The target is an RNase H type-1 domain-containing protein.

Target sequence: MIRVNTDAAYNPKNKKAGLGIVITGPGFHEQIAIPLETSPNNHTAEFQALIYALNWLVDHDLTSQMVFVACDSKALTQVIHNEGSKNEAYQKYLESILALRENFQLITFDWVPESQNKGADNLAKQALRKAQKDT

Starting nanobody, numbered sequentially along the chain: QLQLVESGGGLVQPGGSLRLSCEASGFTSSINTTGWYRQAPGKQRELVAFINLYGITDYADSVKGRFTISRDNAKNTVYLQMNSLRPEDTAIYYCAADTVRREETEKYWGKGTPVTVSS

A model of the two together, with the target as the first chain:
Amino acid sequence: MIRVNTDAAYNPKNKKAGLGIVITGPGFHEQIAIPLETSPNNHTAEFQALIYALNWLVDHDLTSQMVFVACDSKALTQVIHNEGSKNEAYQKYLESILALRENFQLITFDWVPESQNKGADNLAKQALRKAQKDT
Amino acid sequence: QLQLVESGGGLVQPGGSLRLSCEASGFTSSINTTGWYRQAPGKQRELVAFINLYGITDYADSVKGRFTISRDNAKNTVYLQMNSLRPEDTAIYYCAADTVRREETEKYWGKGTPVTVSS
């Protein structure tokens, strides 16, 4: 059984973002913080964090276990659940997520409150601070 | 390594147009975002426009409606169409690309192409 938590942090003033990902499975615990030098908005960064996490699992041959993905974005989880979005930007990210999902024997995407996503949130904020470089 | 080569800068009268090109070569598949920055004399470099790997764009408020960023994936080239140019658009324009490989991110810069808007 694998649990994945994803989150993103975004600063609209400088357009920088941070991706936060926690992956926990049998005998391992991965913490991933990815600074993004530019992002058009927070929702884009949230999709990218999820796509990165799914690619990470595929690349590590972790697709035959049960995978539980949690994030604190209701909008993202609803788009995945509906398998559709009116937003053109979300549609392209959704297409990537749905294609990646085909690699997994059993995967679920669930909303969780922010209090249950603190690890990913902290990593996202850490990555954002790194992207912002203190000058 | 990723290399970025800008072209298309020059001298133009107010109200005129220029099209900048940024051709990327090397490991372009790692590019997350390509964009244009500008730096006027005595000022800080500022983000003008960018396009991400999914084609989503954004612009600085000062250029919205006048500038358009686009990409031709077959040519690994990003364009900045600059219309209704004003003297305050005078700057050196830099192409920049962010790459993401595993957990590592890097930013690559072109050498810049000067744009002068003057009567």

All structures and outcomes here are computed rather than measured, with each mutation's effect inferred from how a structure prediction model scores the interface.

Problem: What does Arg102→Trp + Thr105→Val do in the binder's CDR3 loop?

Solution: It brings a large predicted loss. Originally, the Arg102 backbone hydrogen-bonds to target Tyr52, and Thr105 rests against target Pro35. Both replacements are more hydrophobic, but the variant has no reliable placement to show which one hurts.

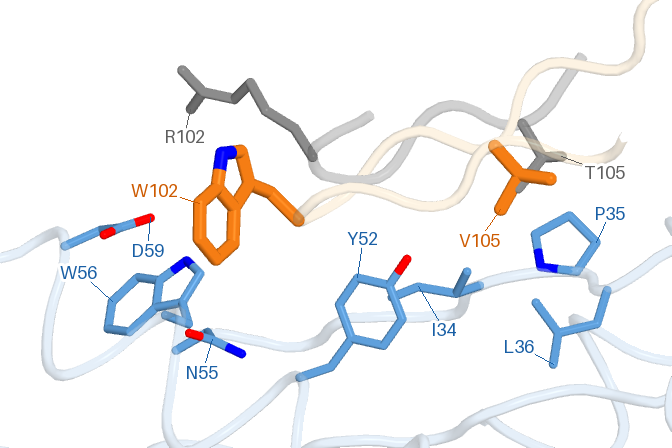
Arg102→Trp + Thr105→Val near target Pro35, Tyr52 and Trp56, with old side chains gray, new ones orange and target residues blue. Throughout, dashed lines are the polar contacts of just the one model drawn; the discussion ignores those that don't recur across predictions.

Problem: How does Tyr54→Arg + Thr57→Phe fare in CDR2?

Solution: Predicted affinity is far lower, and the binding arrangement becomes uncertain. Tyr54 lies against target Ile51 and Tyr93, whereas Thr57 only grazes target Pro40. A charged arginine may suit that hydrophobic patch poorly, though the added phenylalanine could also interfere.

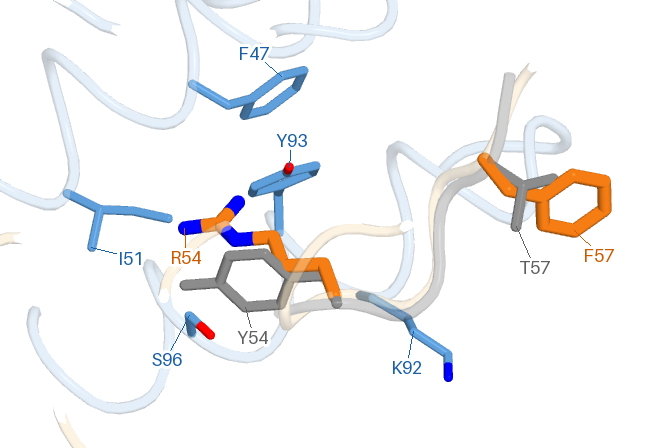
Tyr54→Arg + Thr57→Phe overlaid on the earlier pose, with target Ile51 and Tyr93.

Problem: What about Tyr54→Leu + Arg102→Trp, spanning both loops?

Solution: The pair is far inferior by the score and yields no dependable complex. Leucine is hydrophobic but lacks the flat ring that meets target Ile51 and Tyr93. Its effect cannot be separated from the tryptophan's.

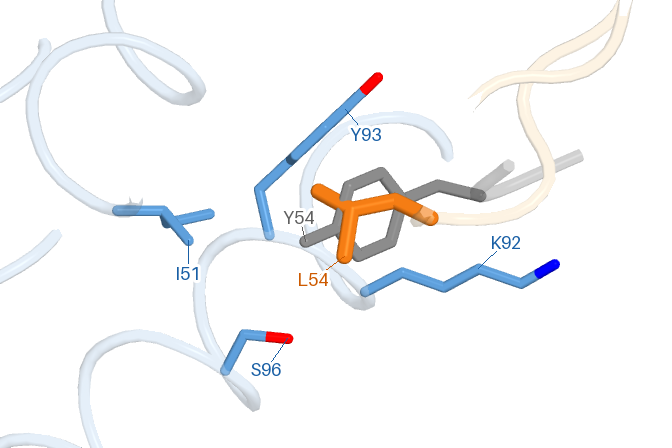
Tyr54→Leu beside target Ile51, Lys92, Tyr93 and Ser96.

Problem: What follows from Tyr54→Gly + Thr105→Lys?

Solution: This is expected to reduce affinity sharply. Glycine removes the ring from target Ile51 and Tyr93, while lysine puts a long, charged chain where threonine meets target Pro35. Lost packing is plausible, but the new contacts are unresolved.

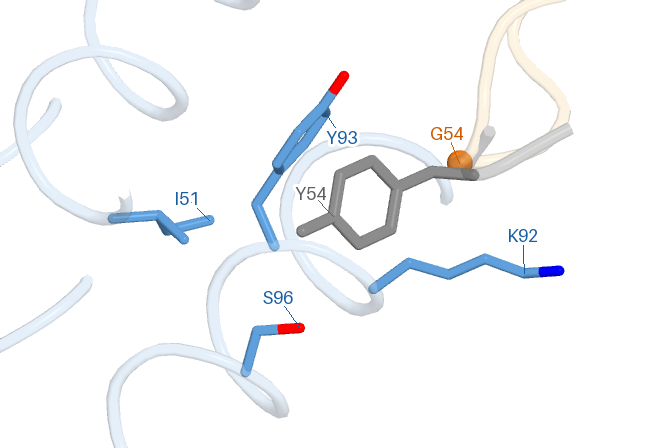
Tyr54→Gly overlaid on the earlier pose, with target Ile51 and Tyr93.

Problem: How does the CDR2 pair Asn52→Leu + Thr57→Leu compare with the running best, still the starting design?

Solution: It is inferior by the score, with no trustworthy pose. Asn52 hydrogen-bonds to target Tyr93, which a leucine side chain cannot do. That may matter more than altering Thr57's faint contact with target Pro40.

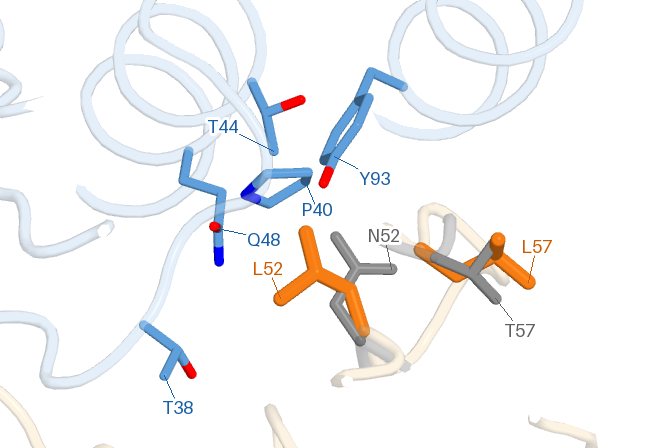
Asn52→Leu + Thr57→Leu superimposed on the earlier pose, near target Pro40 and Tyr93.

Problem: What happens with the adjacent CDR3 mutations Arg102→Val + Glu103→Leu?

Solution: A large predicted loss follows. Both original residues hydrogen-bond to target Tyr52 through their backbones, and Glu103 also touches target Ile32. New side chains could disturb those bonds by reshaping the loop, although the modelled complex is too uncertain to tell.

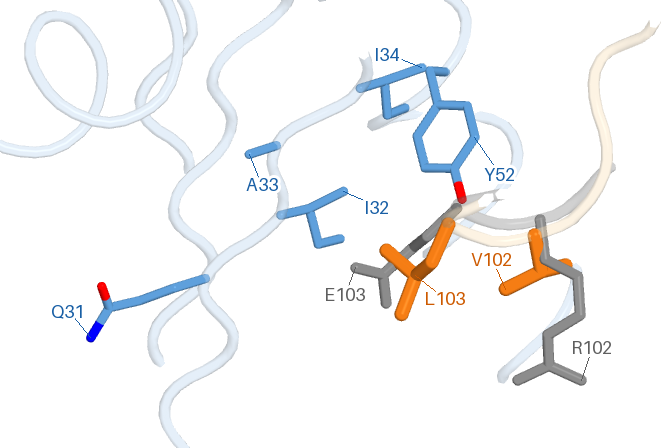
Arg102→Val + Glu103→Leu overlaid on the earlier pose, with target Ile32 and Tyr52.

Problem: How does CDR3 respond to smaller residues, Glu103→Gly + Thr105→Ser?

Solution: Predicted affinity is lower. Gly103 keeps the backbone bond to target Tyr52 but gives up target Ile32. Ser105 still meets target Pro35 and adds a hydrogen bond to its backbone. Elsewhere, binder Glu104 gains a salt bridge to target Lys130, while binder Asn32 loses its hydrogen bond to target Gln48. The new contacts apparently fail to compensate.

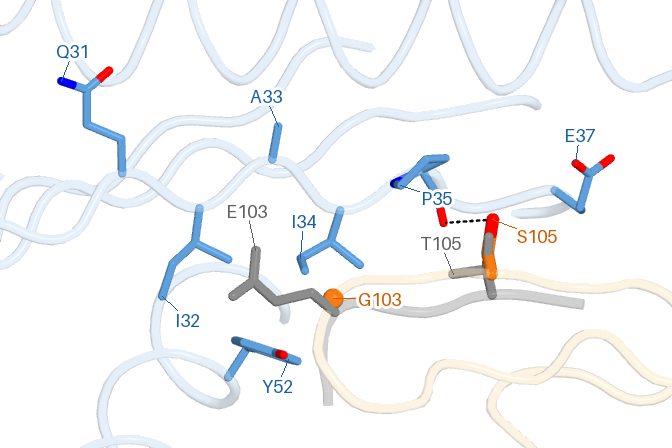
Glu103→Gly + Thr105→Ser beside target Ile32, Pro35 and Tyr52.

Problem: What comes of larger side chains in CDR1 and CDR2, Thr33→Leu + Phe50→Trp?

Solution: The variant is far inferior by the score and cannot be placed reliably. Thr33 hydrogen-bonds to target Thr38, and Phe50 nestles against target Lys15, Thr38, Ser39 and Pro40. The new shapes may fit this shared surface poorly, and leucine also lacks threonine's hydroxyl.

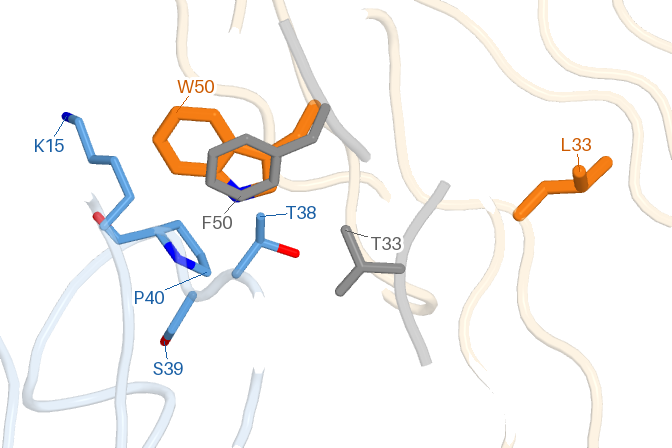
Thr33→Leu + Phe50→Trp superimposed on the earlier pose, with target Lys15, Thr38, Ser39 and Pro40.

Problem: How does Asn32→Thr + Glu103→Ala fare across CDR1 and CDR3?

Solution: Predicted affinity falls steeply, leaving the pose in doubt. Threonine may not reproduce the Asn32 amide's hydrogen bond to target Gln48, and alanine removes most of the side chain that meets target Ile32.

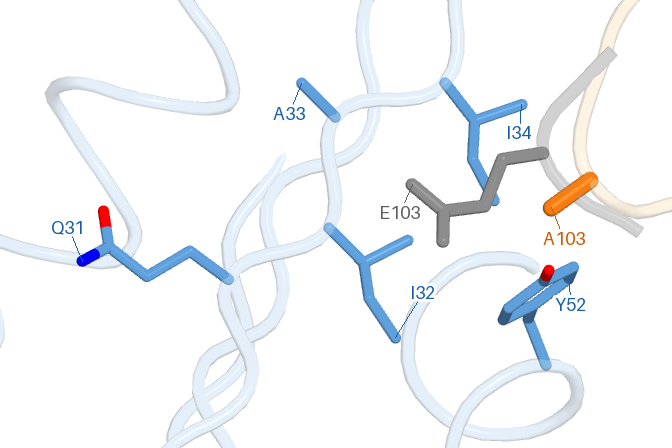
Glu103→Ala overlaid on the earlier pose, near target Ile32 and Tyr52.

Problem: What is the effect of Phe50→Thr + Tyr54→Val in CDR2?

Solution: The predicted loss is large, and the binder's position is unclear. Short, branched side chains replace two rings, one against target Lys15 and the loop from Thr38 to Pro40, the other against target Ile51 and Tyr93. They probably cannot cover the same surfaces.

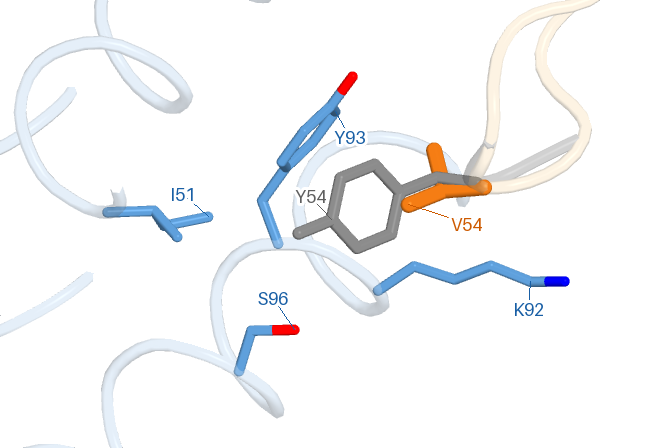
Tyr54→Val superimposed on the earlier pose, with target Ile51 and Tyr93.

Problem: And the nonpolar pair Asn32→Val + Arg102→Met?

Solution: It is expected to reduce affinity greatly, and no convincing complex emerges. Valine's side chain cannot hydrogen-bond to target Gln48. Methionine could in principle keep the backbone bond to target Tyr52, but its contribution is unknown.

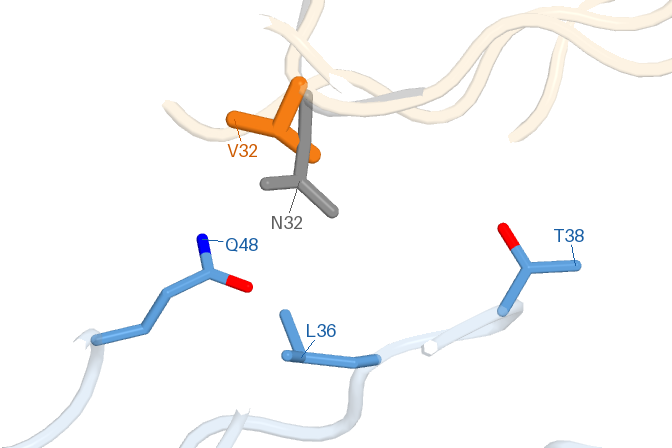
Asn32→Val overlaid on the earlier pose, near target Leu36, Thr38 and Gln48.

Problem: What does Asn52→Asp + Lys107→Gln do, changing a charge in each of CDR2 and CDR3?

Solution: It brings a predicted gain, and both mutations enter the running best. Aspartate, close to asparagine in shape, keeps the hydrogen bond to target Tyr93 and adds packing against target Pro40. Binder Tyr54 also gains a hydrogen bond to target Ser96. Meanwhile, Gln107 only brushes target Glu37, with which lysine forms a salt bridge. A closer CDR2 fit may outweigh that lost bridge, though neither mutation is tested alone.

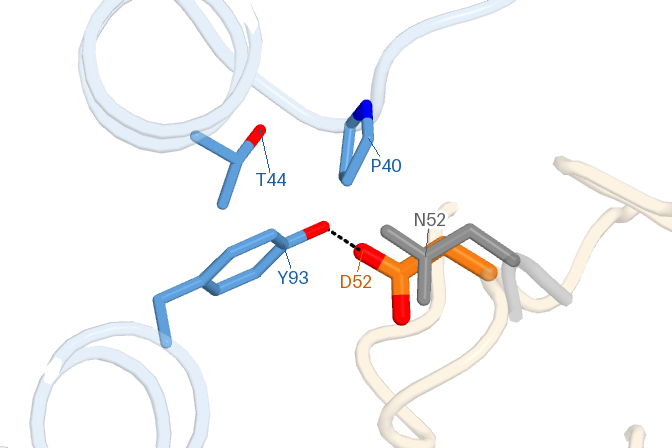
Asn52→Asp beside target Pro40, Thr44 and Tyr93.

Problem: How does Thr57→Ser + Glu103→Gly fare on this background?

Solution: The variant is superior by the score and becomes the running best. Serine, like threonine, hardly reaches target Pro40. Gly103 sheds glutamate's packing against target Ile32 and Ile34 but retains the backbone bond to target Tyr52. These contacts do not explain the gain. The same glycine accompanies a predicted loss in the trial with Thr105→Ser, so the partner mutation or the background appears to matter.

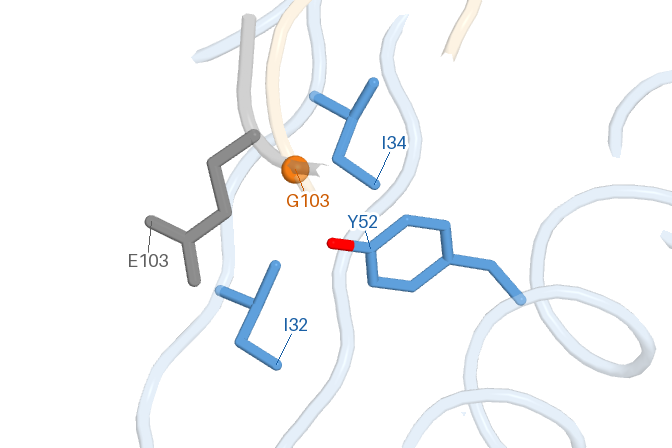
Glu103→Gly near target Ile32, Ile34 and Tyr52.

Problem: What follows from Asn32→Gln + Ser57→Gly?

Solution: Predicted affinity is lower. Glutamine carries the same amide on a longer chain, yet the hydrogen bond to target Gln48 gives way to a glancing contact, suggesting that the amide's placement matters. Position 57 still only grazes target Pro40, and binder Asp52 loses its packing against that proline.

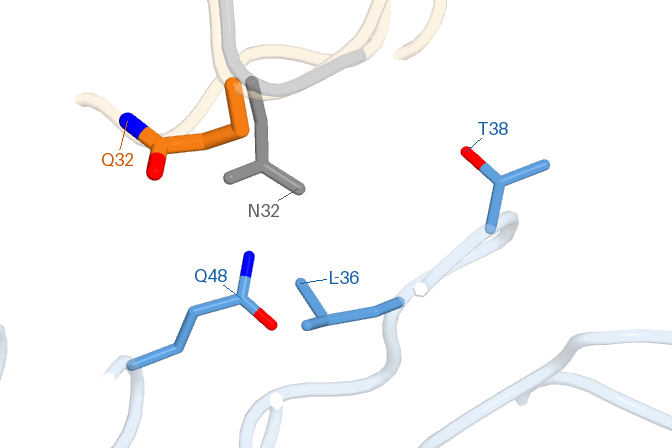
Asn32→Gln beside target Leu36, Thr38 and Gln48.

Problem: What about two aromatic residues, Asn32→Tyr + Thr105→Phe?

Solution: A large predicted loss results, with an unreliable binding arrangement. In the running best, Asn32 bonds to target Gln48, while Thr105 lightly touches target Ile34 and Pro35. Tyrosine is unlikely to mimic the short amide, and either ring could crowd the interface.

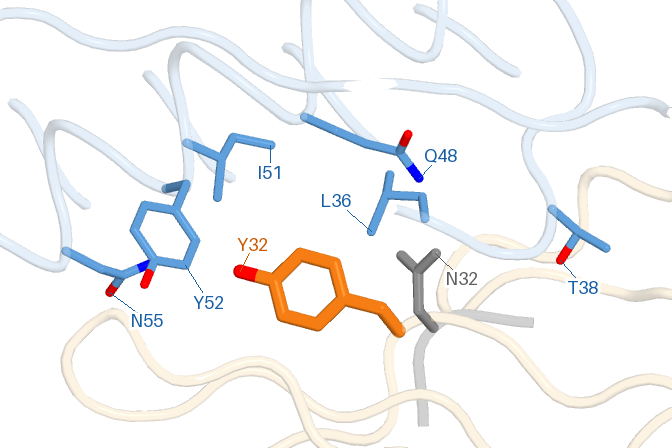
Asn32→Tyr near target Leu36, Gln48, Ile51 and Tyr52.

Problem: How does Thr33→Ser + Phe50→Tyr compare with the running best?

Solution: It is far inferior by the score, and its contacts cannot be read with confidence. Serine retains a hydroxyl like the one Thr33 offers target Thr38, and tyrosine merely adds a hydroxyl to the ring facing target Lys15, Thr38, Ser39 and Pro40. So large an effect from such small changes suggests that at least one position needs a precise shape.

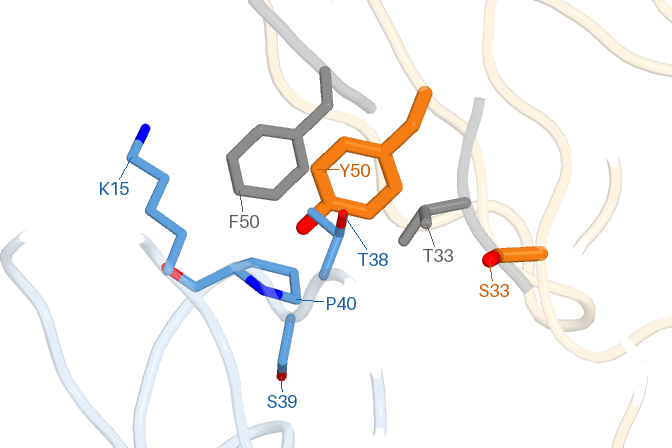
Thr33→Ser + Phe50→Tyr with target Lys15, Thr38, Ser39 and Pro40.

Problem: What comes of Ile56→Gly + Val100→Ile, in CDR2 and CDR3?

Solution: The pair is expected to enhance affinity and is carried into the running best. Ile100 keeps valine's contact with target Tyr52 and also reaches target Ile34. Gly56 gives up isoleucine's packing against target Pro40, Ala89, Tyr90 and Tyr93, only skimming Pro40 and Tyr93. Elsewhere, binder Tyr54 settles against target Ile51, while Thr33 loses its bond to target Thr38, Leu47 its packing against target Lys15, and Asp52 its packing against target Pro40. Added hydrophobic contact or a subtle reseating may explain the gain, but neither mutation can be credited alone.

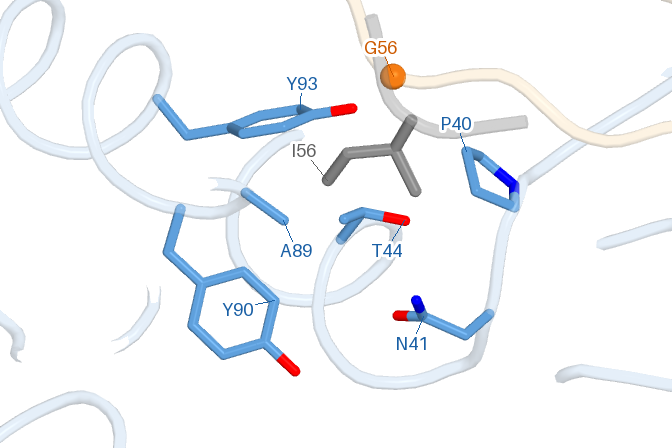
Ile56→Gly beside target Pro40, Ala89, Tyr90 and Tyr93.

Problem: What happens with Thr33→Tyr + Asp98→His, in CDR1 and CDR3?

Solution: Predicted affinity is far lower, and the complex is poorly defined. In the running best, Thr33 only brushes target Thr38, and Asp98 rests against target Glu37. Two rings may be hard to accommodate along this short stretch of target loop.

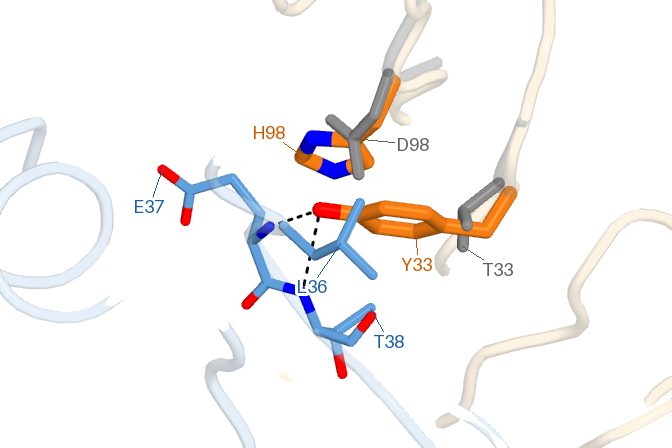
Thr33→Tyr + Asp98→His near target Leu36, Glu37 and Thr38.

The best design overall carries Asn52→Asp + Ile56→Gly + Thr57→Ser + Val100→Ile + Glu103→Gly + Lys107→Gln. It is far superior to the start by the score, and its interface is predicted with confidence.

Final sequence: QLQLVESGGGLVQPGGSLRLSCEASGFTSSINTTGWYRQAPGKQRELVAFIDLYGGSDYADSVKGRFTISRDNAKNTVYLQMNSLRPEDTAIYYCAADTIRRGETEQYWGKGTPVTVSS

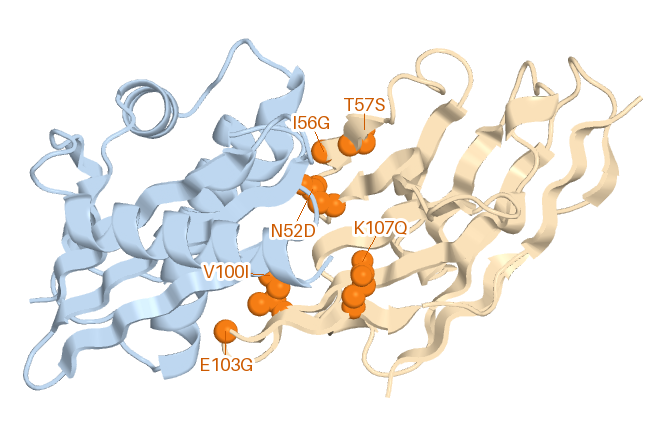
The whole final complex, with the target pale blue, the binder pale orange and side chains that differ from the start as orange spheres.

Against this target, the predictions favor two aromatic anchors on the binder: Phe50 against target Lys15 and the loop from Thr38 to Pro40, and Tyr54 against the helical surface around target Ile51 and Tyr93. They also favor short polar side chains, with Asn32 bonding to target Gln48, Asp52 bonding to target Tyr93, and Asp58 forming a salt bridge to target Lys15. In CDR3, hydrophobic Ile100 covers target Ile34 and Tyr52, Asp98 meets target Glu37, and Thr105 meets target Pro35.

Position 103 bonds to target Tyr52 through its backbone, so glycine can serve there. Small residues are also tolerated at 56 and 57, and the salt bridge from 107 appears dispensable. The predictions argue against replacing binder Asn32, Thr33, Phe50, Tyr54, Arg102 or Thr105, sometimes even with close chemical relatives. Every trial touching them brings a predicted loss, although the paired mutations leave each position's share uncertain.